User: Here are a target, a DUF6894 domain-containing protein from Methylobacterium, and a nanobody binder.

Target: MPRFFIDTDDSAHVIIDEDGAEYRDLASAEDMAMRTLPEMAQSRHPARNWREISATVRDEAGVIRFRASLALTVERVRLDRNAPEKAAA

Starting binder: QVQLVESGGGLVQAGGSLRLSCAASGALSDLVIVTWFRQAPGKEREFVAAVDSDESLITYLPSVKGRFTISRDNAKNTVYLQMSSLKPEDTAVYYCGGHKGILSYFRNNPDYWGQGTQVTVSS

Predicted starting complex, target first:
């Protein structure tokens, strides 16, 4: 079974896979990498307006074979509780 | 909720074989990856082998590759570690760990642990 390395970046920490694992094929490693994205997204929500998470598959030669990412954009809507309500037309 | 119970440990002479079992009390299918670890006295817990739900991922500690075989029987809710050509250095308590997600596997931090089974290899 071929060996692949899956690196993850959750915006706060980059974890480089130094040991790798043996997978049936590249598609199996790609699937594993893609499935980490929702797990990273479920972790603690950042207090920032933008976040990108990614998972990268490298082969034994160090060549990047696959990368998947998710981008989170946050808009914080402020309501000024002490300000008069705007008149709507 | 999954409980893991290891069995099959014991005393064996160098060159011998043992088969460890990790039986799950819940649905093994709730675990994405099952991992075997070992801990010798005075040493840190060490990764040994891992297998995912359909055996698309199977990997081993380099020092046991070729001697140990991990396998998974979903119908029996059990993961096995077949150990052969055992050496005194393999003496340890062997633990199985269950991962609900892939990140816990990458971090070597299983969500569920068994109580362990002792393997002793005499020279």
């Amino acid at each position: 079974m071929p060996r692949f390395f899956i690196d993850t970046d959750d915006s706060a920490h980059v974890i480089i896979d130094e040991d790798g694992a043996e997978y049936r094929d590249l598609a199996s490693a790609e699937d594993m990498a893609m499935r980490t994205l929702p797990e990273m997204a479920q972790s603690r929500h950042p207090a920032r307006n933008w976040r990108e998470i990614s998972a990268t598959v490298r082969d034994e030669a160090g060549v990047i074979r696959f990368r998947a990412s998710l981008a989170l954009t946050v808009e914080r809507v402020r309501l000024d509780r002490n300000a008069p309500e705007k008149a709507a037309a | 909720q999954v409980q893991l119970v290891e069995s099959g440990g014991g005393l064996v002479q160098a060159g011998g074989s043992l088969r460890l079992s990790c039986a799950a009390s819940g649905a093994l299918s709730d675990l994405v990856i099952v991992t075997w670890f070992r801990q010798a006295p005075g040493k840190e817990r060490e990764f040994v082998a891992a297998v995912d739900s359909d055996e698309s991922l199977i990997t081993y500690l380099p020092s046991v590759k070729g001697r140990f075989t991990i396998s998974r029987d979903n119908a029996k809710n059990t993961v096995y570690l077949q150990m052969s050509s055992l050496k005194p250095e393999d003496t340890a308590v062997y633990y199985c760990g269950g991962h609900k997600g892939i990140l816990s596997y990458f971090r070597n931090n299983p969500d569920y642990w068994g109580q362990g089974t002792q393997v002793t290899v005499s020279s």

Where do they meet?

Expert: The binder's CDR2 runs along the target's Ala21 to Arg24 loop. CDR3 covers the target's helical Met32, Arg35, Thr36, Glu39 and Met40, and reaches Ile6 and Thr8 on a strand. Numbering is sequential along each chain, without an antibody scheme. All structures and binding effects here are computed, not measured in a laboratory.

User: If the binder carried Arg107Trp, would it bind more strongly?

Expert: No, predicted binding stays about the same. This CDR3 position trades a salt bridge with target Asp10 for packing on target Ile15, and binder Phe106 loses target Thr8. The gain and losses may cancel; arginine stays.

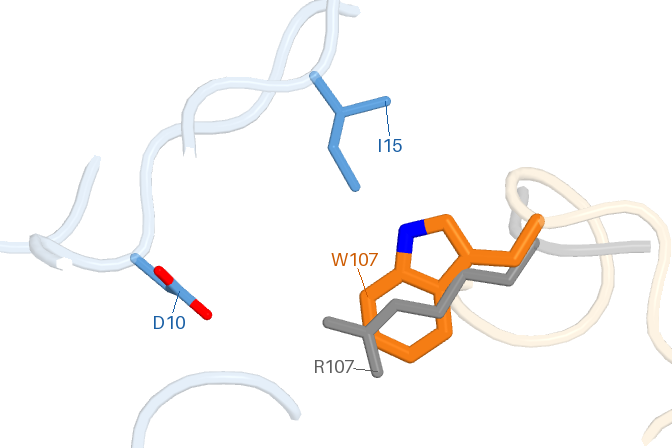
Arg107Trp, with the old side chain gray, the new one orange, and target Asp10 and Ile15 blue. Here and below, any dashes link polar atoms that lie close in one sampled model; the text goes by what most predictions agree on, which may be fewer bonds.

User: Leu103Val: keep or toss?

Expert: Toss; predicted binding worsens. Leucine lies against target Thr36, Glu39 and Met40, with a backbone hydrogen bond to Glu39. Valine holds only the Glu39 contacts, probably being too short to span the patch.

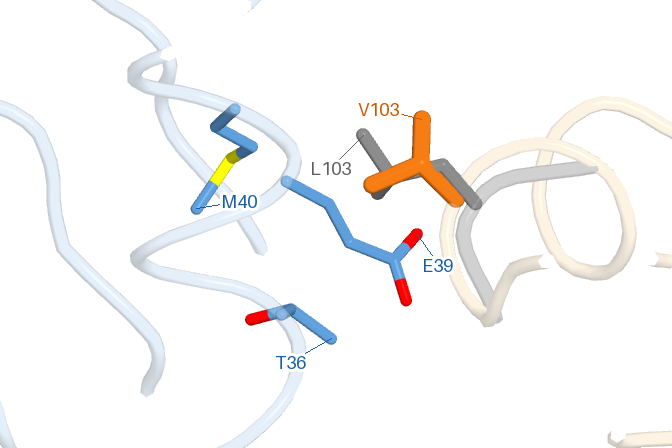
Leu103Val with target Thr36, Glu39 and Met40.

User: How would Leu103Gln change the interaction?

Expert: It is expected to change little, so leucine stays. Glutamine preserves the backbone bond, still rests on target Glu39 and Met40, and hydrogen-bonds to Thr36. A polar group seems acceptable if it has reach and a partner.

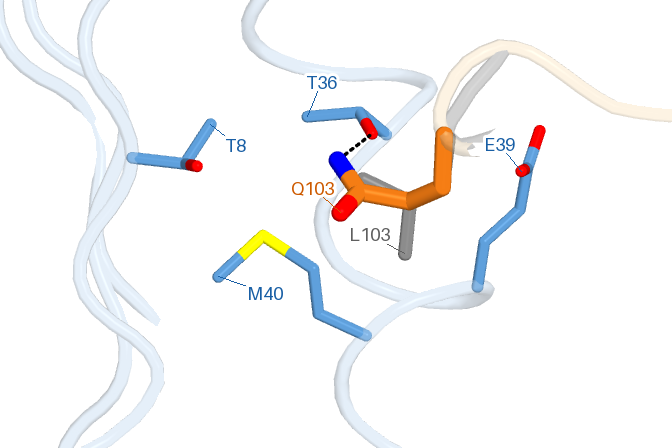
Leu103Gln with target Thr8, Thr36, Glu39 and Met40.

User: Would Leu103Lys strengthen binding?

Expert: No, predicted binding weakens sharply. The mutant cannot be placed reliably on the target, so its contacts are unknown. Burying a charge where leucine meets target Thr36 and Met40 may be costly, even beside Glu39.

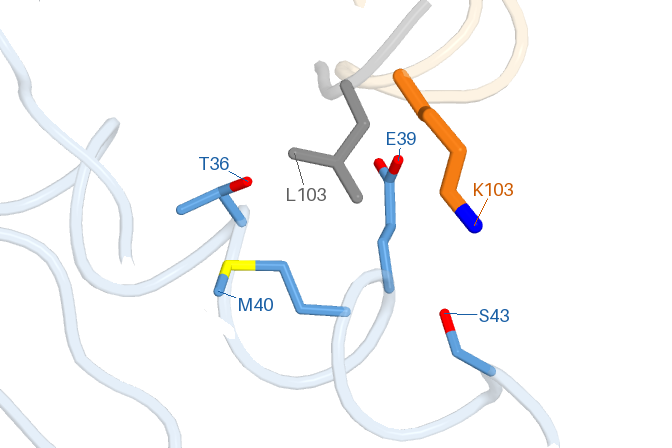
Leu103Lys with target Thr36, Glu39, Met40 and Ser43.

User: Keep or toss Ser56Asp/Leu57Ala, in CDR2?

Expert: Toss; modelled binding worsens. Asp56 retains serine's backbone hydrogen bond with target Arg24 and adds a salt bridge to it. Ala57 touches target Tyr23 but gives up leucine's contacts with Ala21 and Met32. Lost packing may outweigh the charge pair, though neither mutation is isolated.

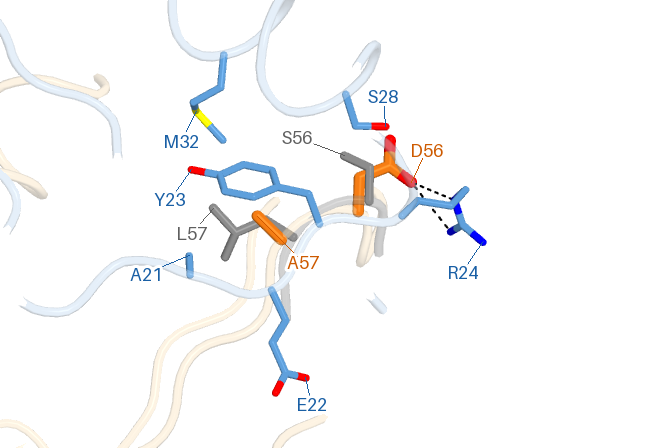
Ser56Asp/Leu57Ala with target Ala21, Tyr23, Arg24 and Met32.

User: What would Thr59Leu do to the interaction?

Expert: It is predicted to weaken it greatly. Threonine sits against target Ala21, while the mutant has no dependable binding arrangement. A larger, purely nonpolar side chain may fit poorly beside this loop.

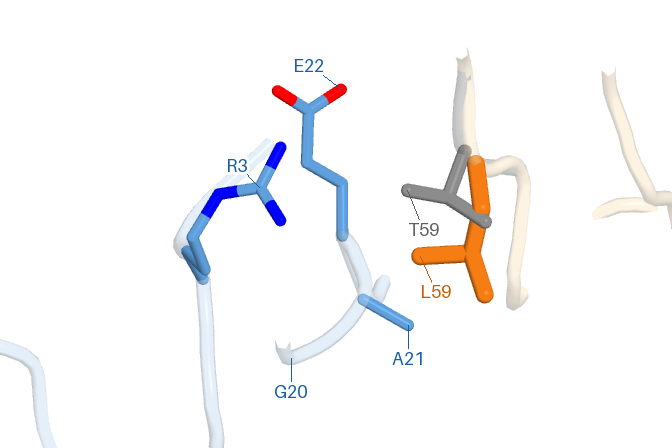
Thr59Leu laid onto the earlier design's pose, with target Arg3, Gly20, Ala21 and Glu22.

User: With Leu57Gln, would binding get stronger?

Expert: No, it is expected to weaken instead. Glutamine keeps target Tyr23 and Met32 but loses Ala21, suggesting this spot prefers a nonpolar side chain. Binder Asp54 also loses its backbone bond to target Arg24, and binder Leu103 its packing on target Thr36.

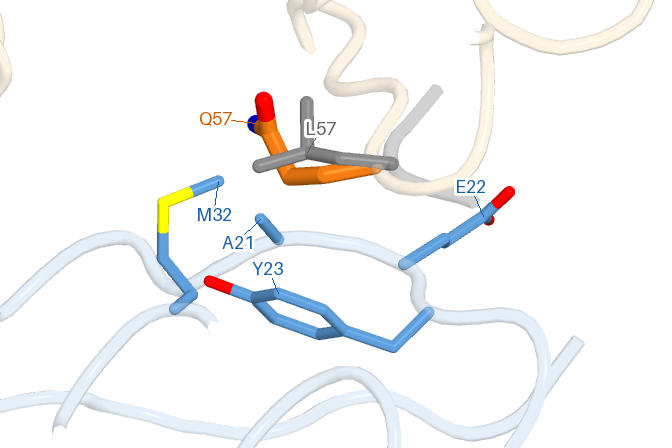
Leu57Gln with target Ala21, Glu22, Tyr23 and Met32.

User: Phe106Asn: keep or toss?

Expert: Toss; computed binding is far worse. The phenylalanine ring contacts target Ile6, Thr8 and Thr36, linking strand and helix. With asparagine no trustworthy pose emerges, plausibly because a small amide cannot replace that hydrophobic cover.

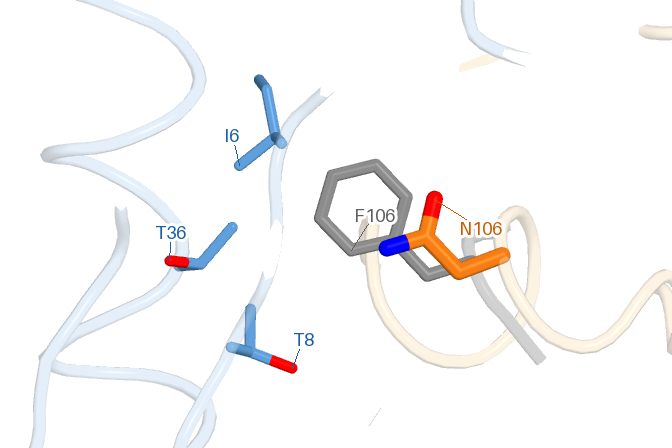
Phe106Asn with target Ile6, Thr8 and Thr36.

User: How would Leu103His affect binding?

Expert: It would weaken it severely, by prediction. Leucine's fit on target Thr36, Glu39 and Met40 gives way to an uncertain placement. Perhaps a rigid, polar ring cannot adapt as glutamine does.

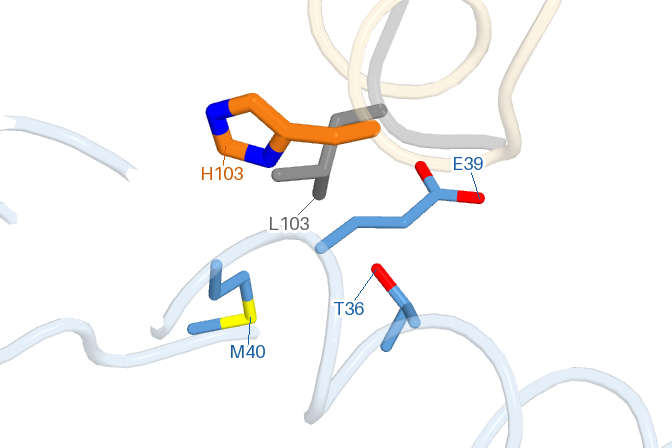
Leu103His with target Thr36, Glu39 and Met40.

User: If the binder carried Ser56Lys/Leu57Met, would it bind more strongly?

Expert: Yes, predicted binding strengthens, making this the best design so far. Lys56 keeps the backbone bond with target Arg24 and adds packing on Ser28. Met57, like leucine, covers target Ala21, Tyr23 and Met32. Lysine's reach or methionine's flexibility could help, but their effects cannot be separated.

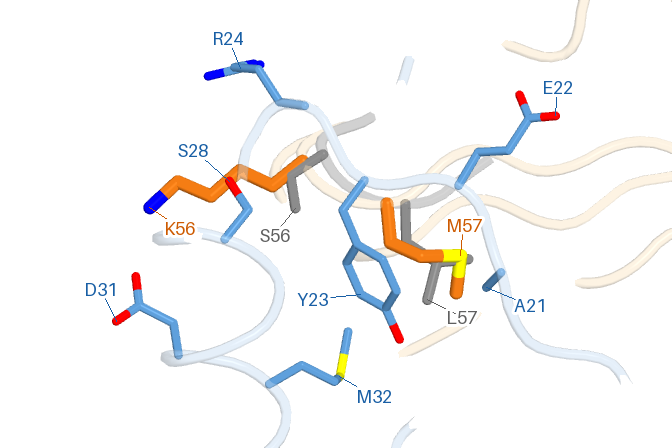
Ser56Lys/Leu57Met with target Ala21, Tyr23, Arg24, Ser28 and Met32.

User: Gly101Leu on top of that: keep or toss?

Expert: Keep; modelled binding improves. This CDR3 glycine only grazes target Glu39, whereas leucine packs against it. Even a charged residue has a carbon stem, which likely gives leucine a surface to rest on.

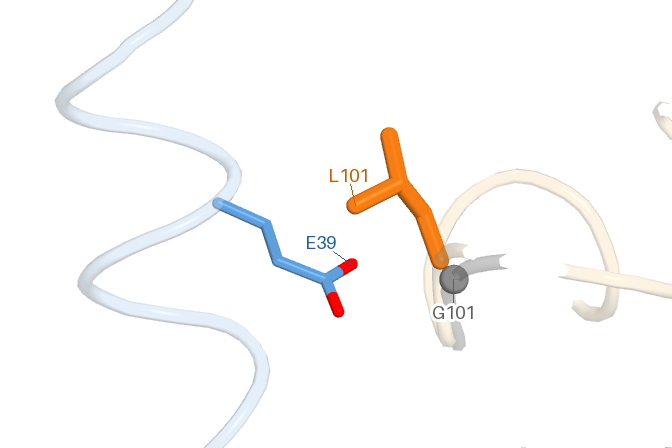
Gly101Leu with target Glu39.

User: How would adding Phe106Leu change the interaction?

Expert: It is predicted to strengthen it, and is carried forward. In the best design so far, Phe106 touches target Ile6 and Asp17; leucine keeps only Ile6. Binder Thr59 gains a hydrogen bond to the target's Glu22 backbone, and binder Leu103 reaches target Thr8. Binder Met57 loses target Met32, while binder Lys65 no longer sits near the like-charged target Arg3. A smaller hydrophobic residue may let the whole interface settle better.

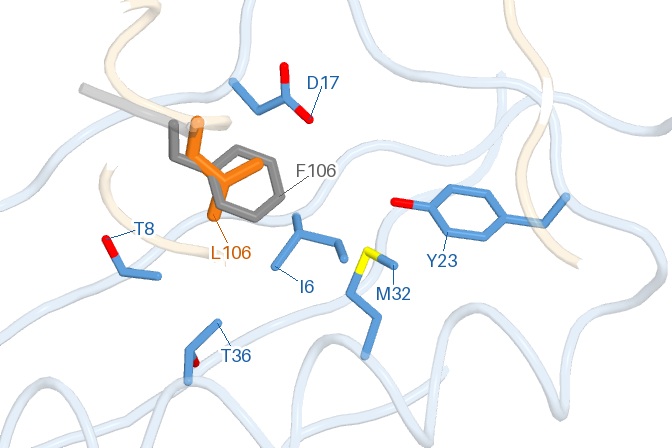
Phe106Leu with target Ile6, Thr8, Asp17 and Thr36.

User: Would Val32Trp, in CDR1, make binding stronger?

Expert: No, computed binding weakens. Valine hardly reaches target Arg35, and tryptophan lies against it. Binder Met57 regains target Met32, but binder Leu103 loses target Thr8, so the bulk may shift the binder unfavorably.

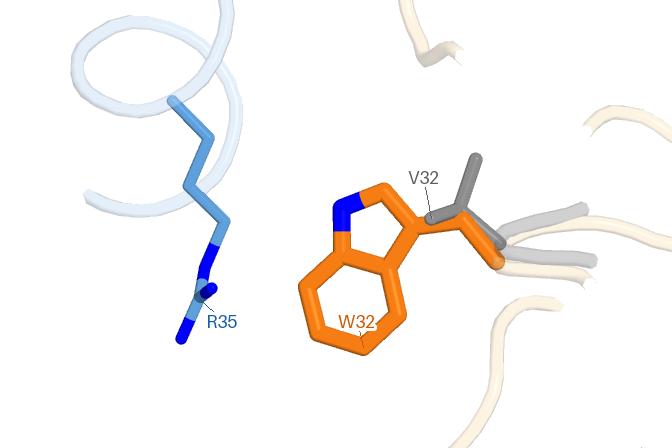
Val32Trp with target Arg35.

User: Leu101Tyr: keep or toss?

Expert: Either; predicted binding is about equal, and leucine stays. Both side chains lean on target Glu39, and the ring apparently adds little.

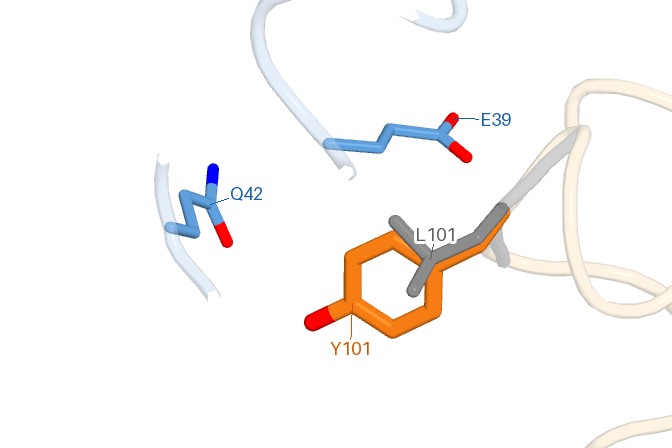
Leu101Tyr with target Glu39 and Gln42.

User: What would Leu103Asn do to binding?

Expert: It is expected to weaken it. Asparagine keeps the backbone bond and adds hydrogen bonds to target Glu39 and the Thr36 backbone. Yet it packs only against Thr36, losing Thr8, Glu39 and Met40. Shorter than glutamine, it seems unable to repay that loss through polar bonds.

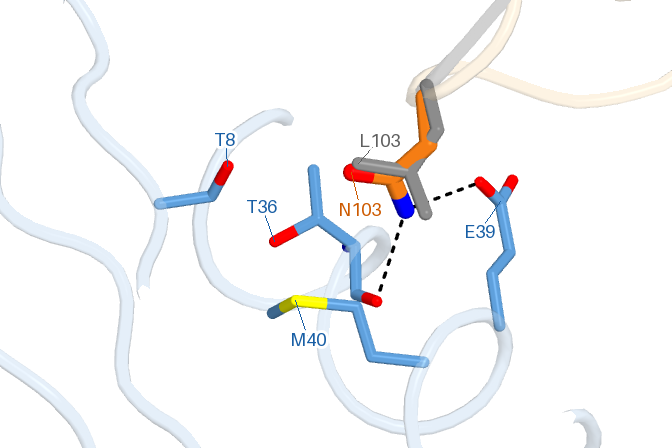
Leu103Asn with target Thr8, Thr36, Glu39 and Met40.

User: Would the binder hold more tightly with Met57Phe?

Expert: No, modelled binding weakens. The ring keeps target Tyr23 but swaps Ala21 for Met32, and binder Lys56 loses both target Arg24 and Ser28. Binder Asp52 trades target Met32 for a salt bridge with Arg35, and binder Ile102 gains packing on target Glu39. The ring may pry CDR2 from the target's loop.

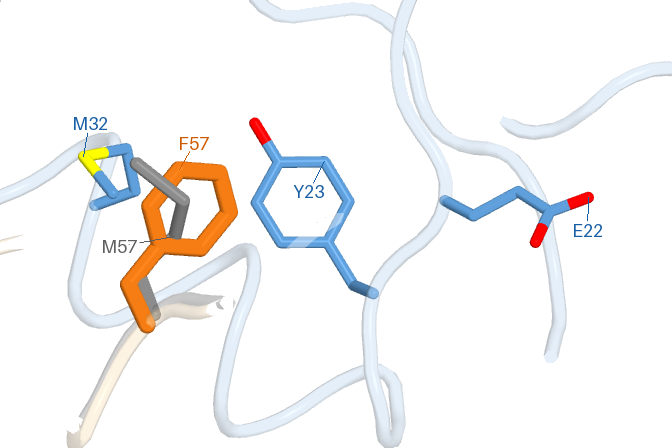
Met57Phe, the old binder laid onto the new pose, with target Glu22, Tyr23 and Met32.

User: Tyr105Asp/Leu106Ile: keep or toss?

Expert: Toss; predicted binding falls steeply. Tyr105 brushes target Ala21 and Leu106 contacts target Ile6, but neither replacement touches the target consistently. Among other shifts, binder Ile33, Thr59 and Leu103 lose target Met32, Glu22 and Thr8, respectively. The new charge, the altered branching or both could be unsettling CDR3.

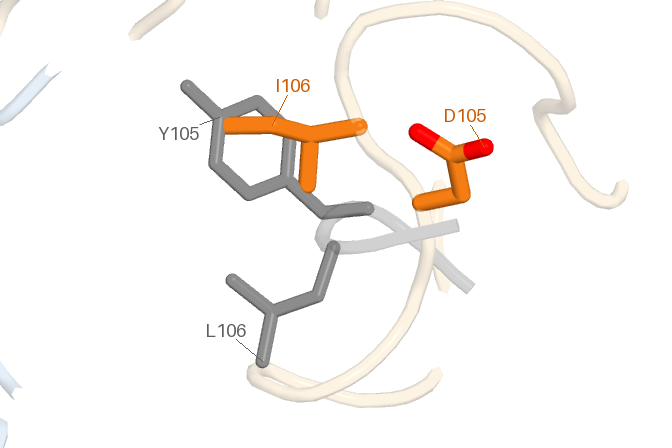
Tyr105Asp/Leu106Ile, the old binder laid onto the new pose, with no target residue close enough to draw.

User: How would Lys56Met/Leu101Glu change the interaction?

Expert: The prediction is little change, so neither is adopted. Met56 keeps lysine's contacts with target Arg24 and Ser28 and adds packing on Arg24. Glu101 still rests on target Glu39, now with like charges close together, and hydrogen-bonds to target Gln42. These effects may offset one another.

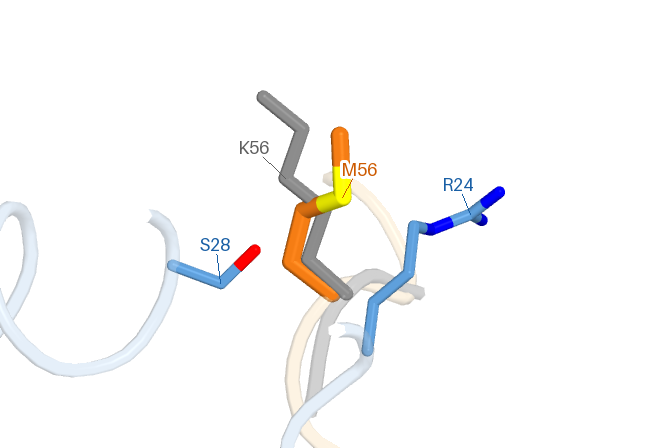
Lys56Met with target Arg24 and Ser28.

User: Would Thr59Leu/Leu101Glu strengthen binding?

Expert: No, it is predicted to weaken. Leu59 keeps target Ala21 but lacks threonine's hydrogen bond to the Glu22 backbone, while Glu101 packs against the like-charged target Glu39. Binder Ile33 and Leu106 also lose target Met32 and Ile6, respectively. Thr59Leu is the likelier cause, given its earlier result alone, though that is on a different background.

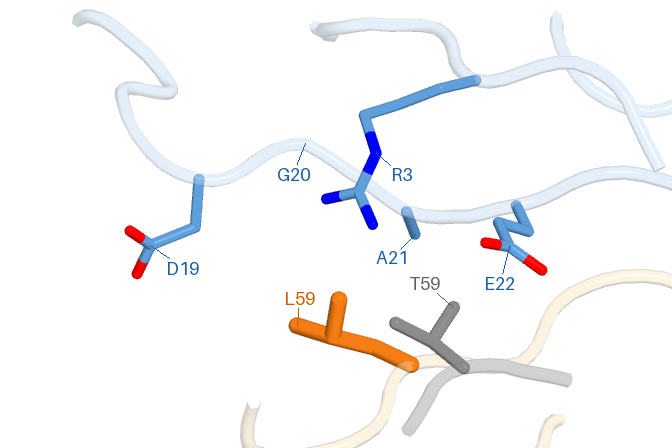
Thr59Leu with target Arg3, Ala21 and Glu22.

User: Which design is best overall?

Expert: The one carrying Ser56Lys/Leu57Met/Gly101Leu/Phe106Leu. Its predicted binding is far better than the starting binder's, and its interface is modelled with confidence.

Final binder: QVQLVESGGGLVQAGGSLRLSCAASGALSDLVIVTWFRQAPGKEREFVAAVDSDEKMITYLPSVKGRFTISRDNAKNTVYLQMSSLKPEDTAVYYCGGHKLILSYLRNNPDYWGQGTQVTVSS

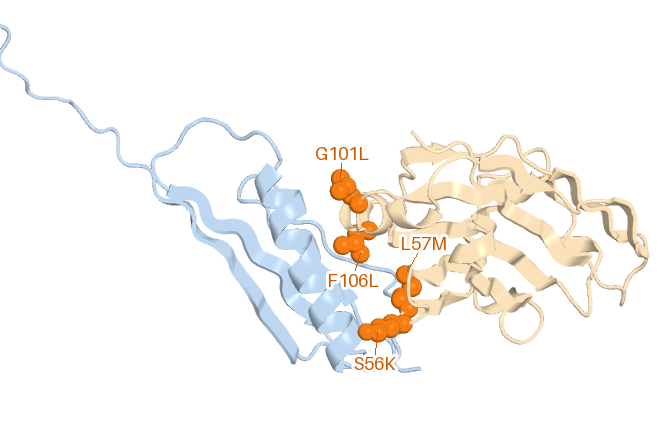
The final complex, target pale blue and binder pale orange, with side chains that differ from the start as orange spheres.

User: What does this target want from a binder?

Expert: The predictions favor moderately sized, mostly nonpolar side chains in CDR3. Binder Ile102 and Leu103 cover the target's helix and make backbone bonds to its Glu39. Position 103 does best uncharged and reaching target Met40, as leucine or glutamine. At 101, leucine or tyrosine supplies packing that glycine lacks, and at 106 leucine is preferred to phenylalanine against target Ile6.

In CDR2, they favor backbone pairing of binder positions 56 and 58 with target Arg24 and Glu22, a flexible hydrophobic residue at 57 that reaches target Ala21, and a small, hydrogen-bonding threonine at 59. Long side chains appear to suit 56.

They disfavor valine, asparagine and especially lysine or histidine at binder position 103, asparagine at 106, glutamine or phenylalanine at 57, leucine at 59, tryptophan at 32, and the pairs Ser56Asp/Leu57Ala and Tyr105Asp/Leu106Ile. Here, a new polar bond bought at the cost of packing brings no predicted gain.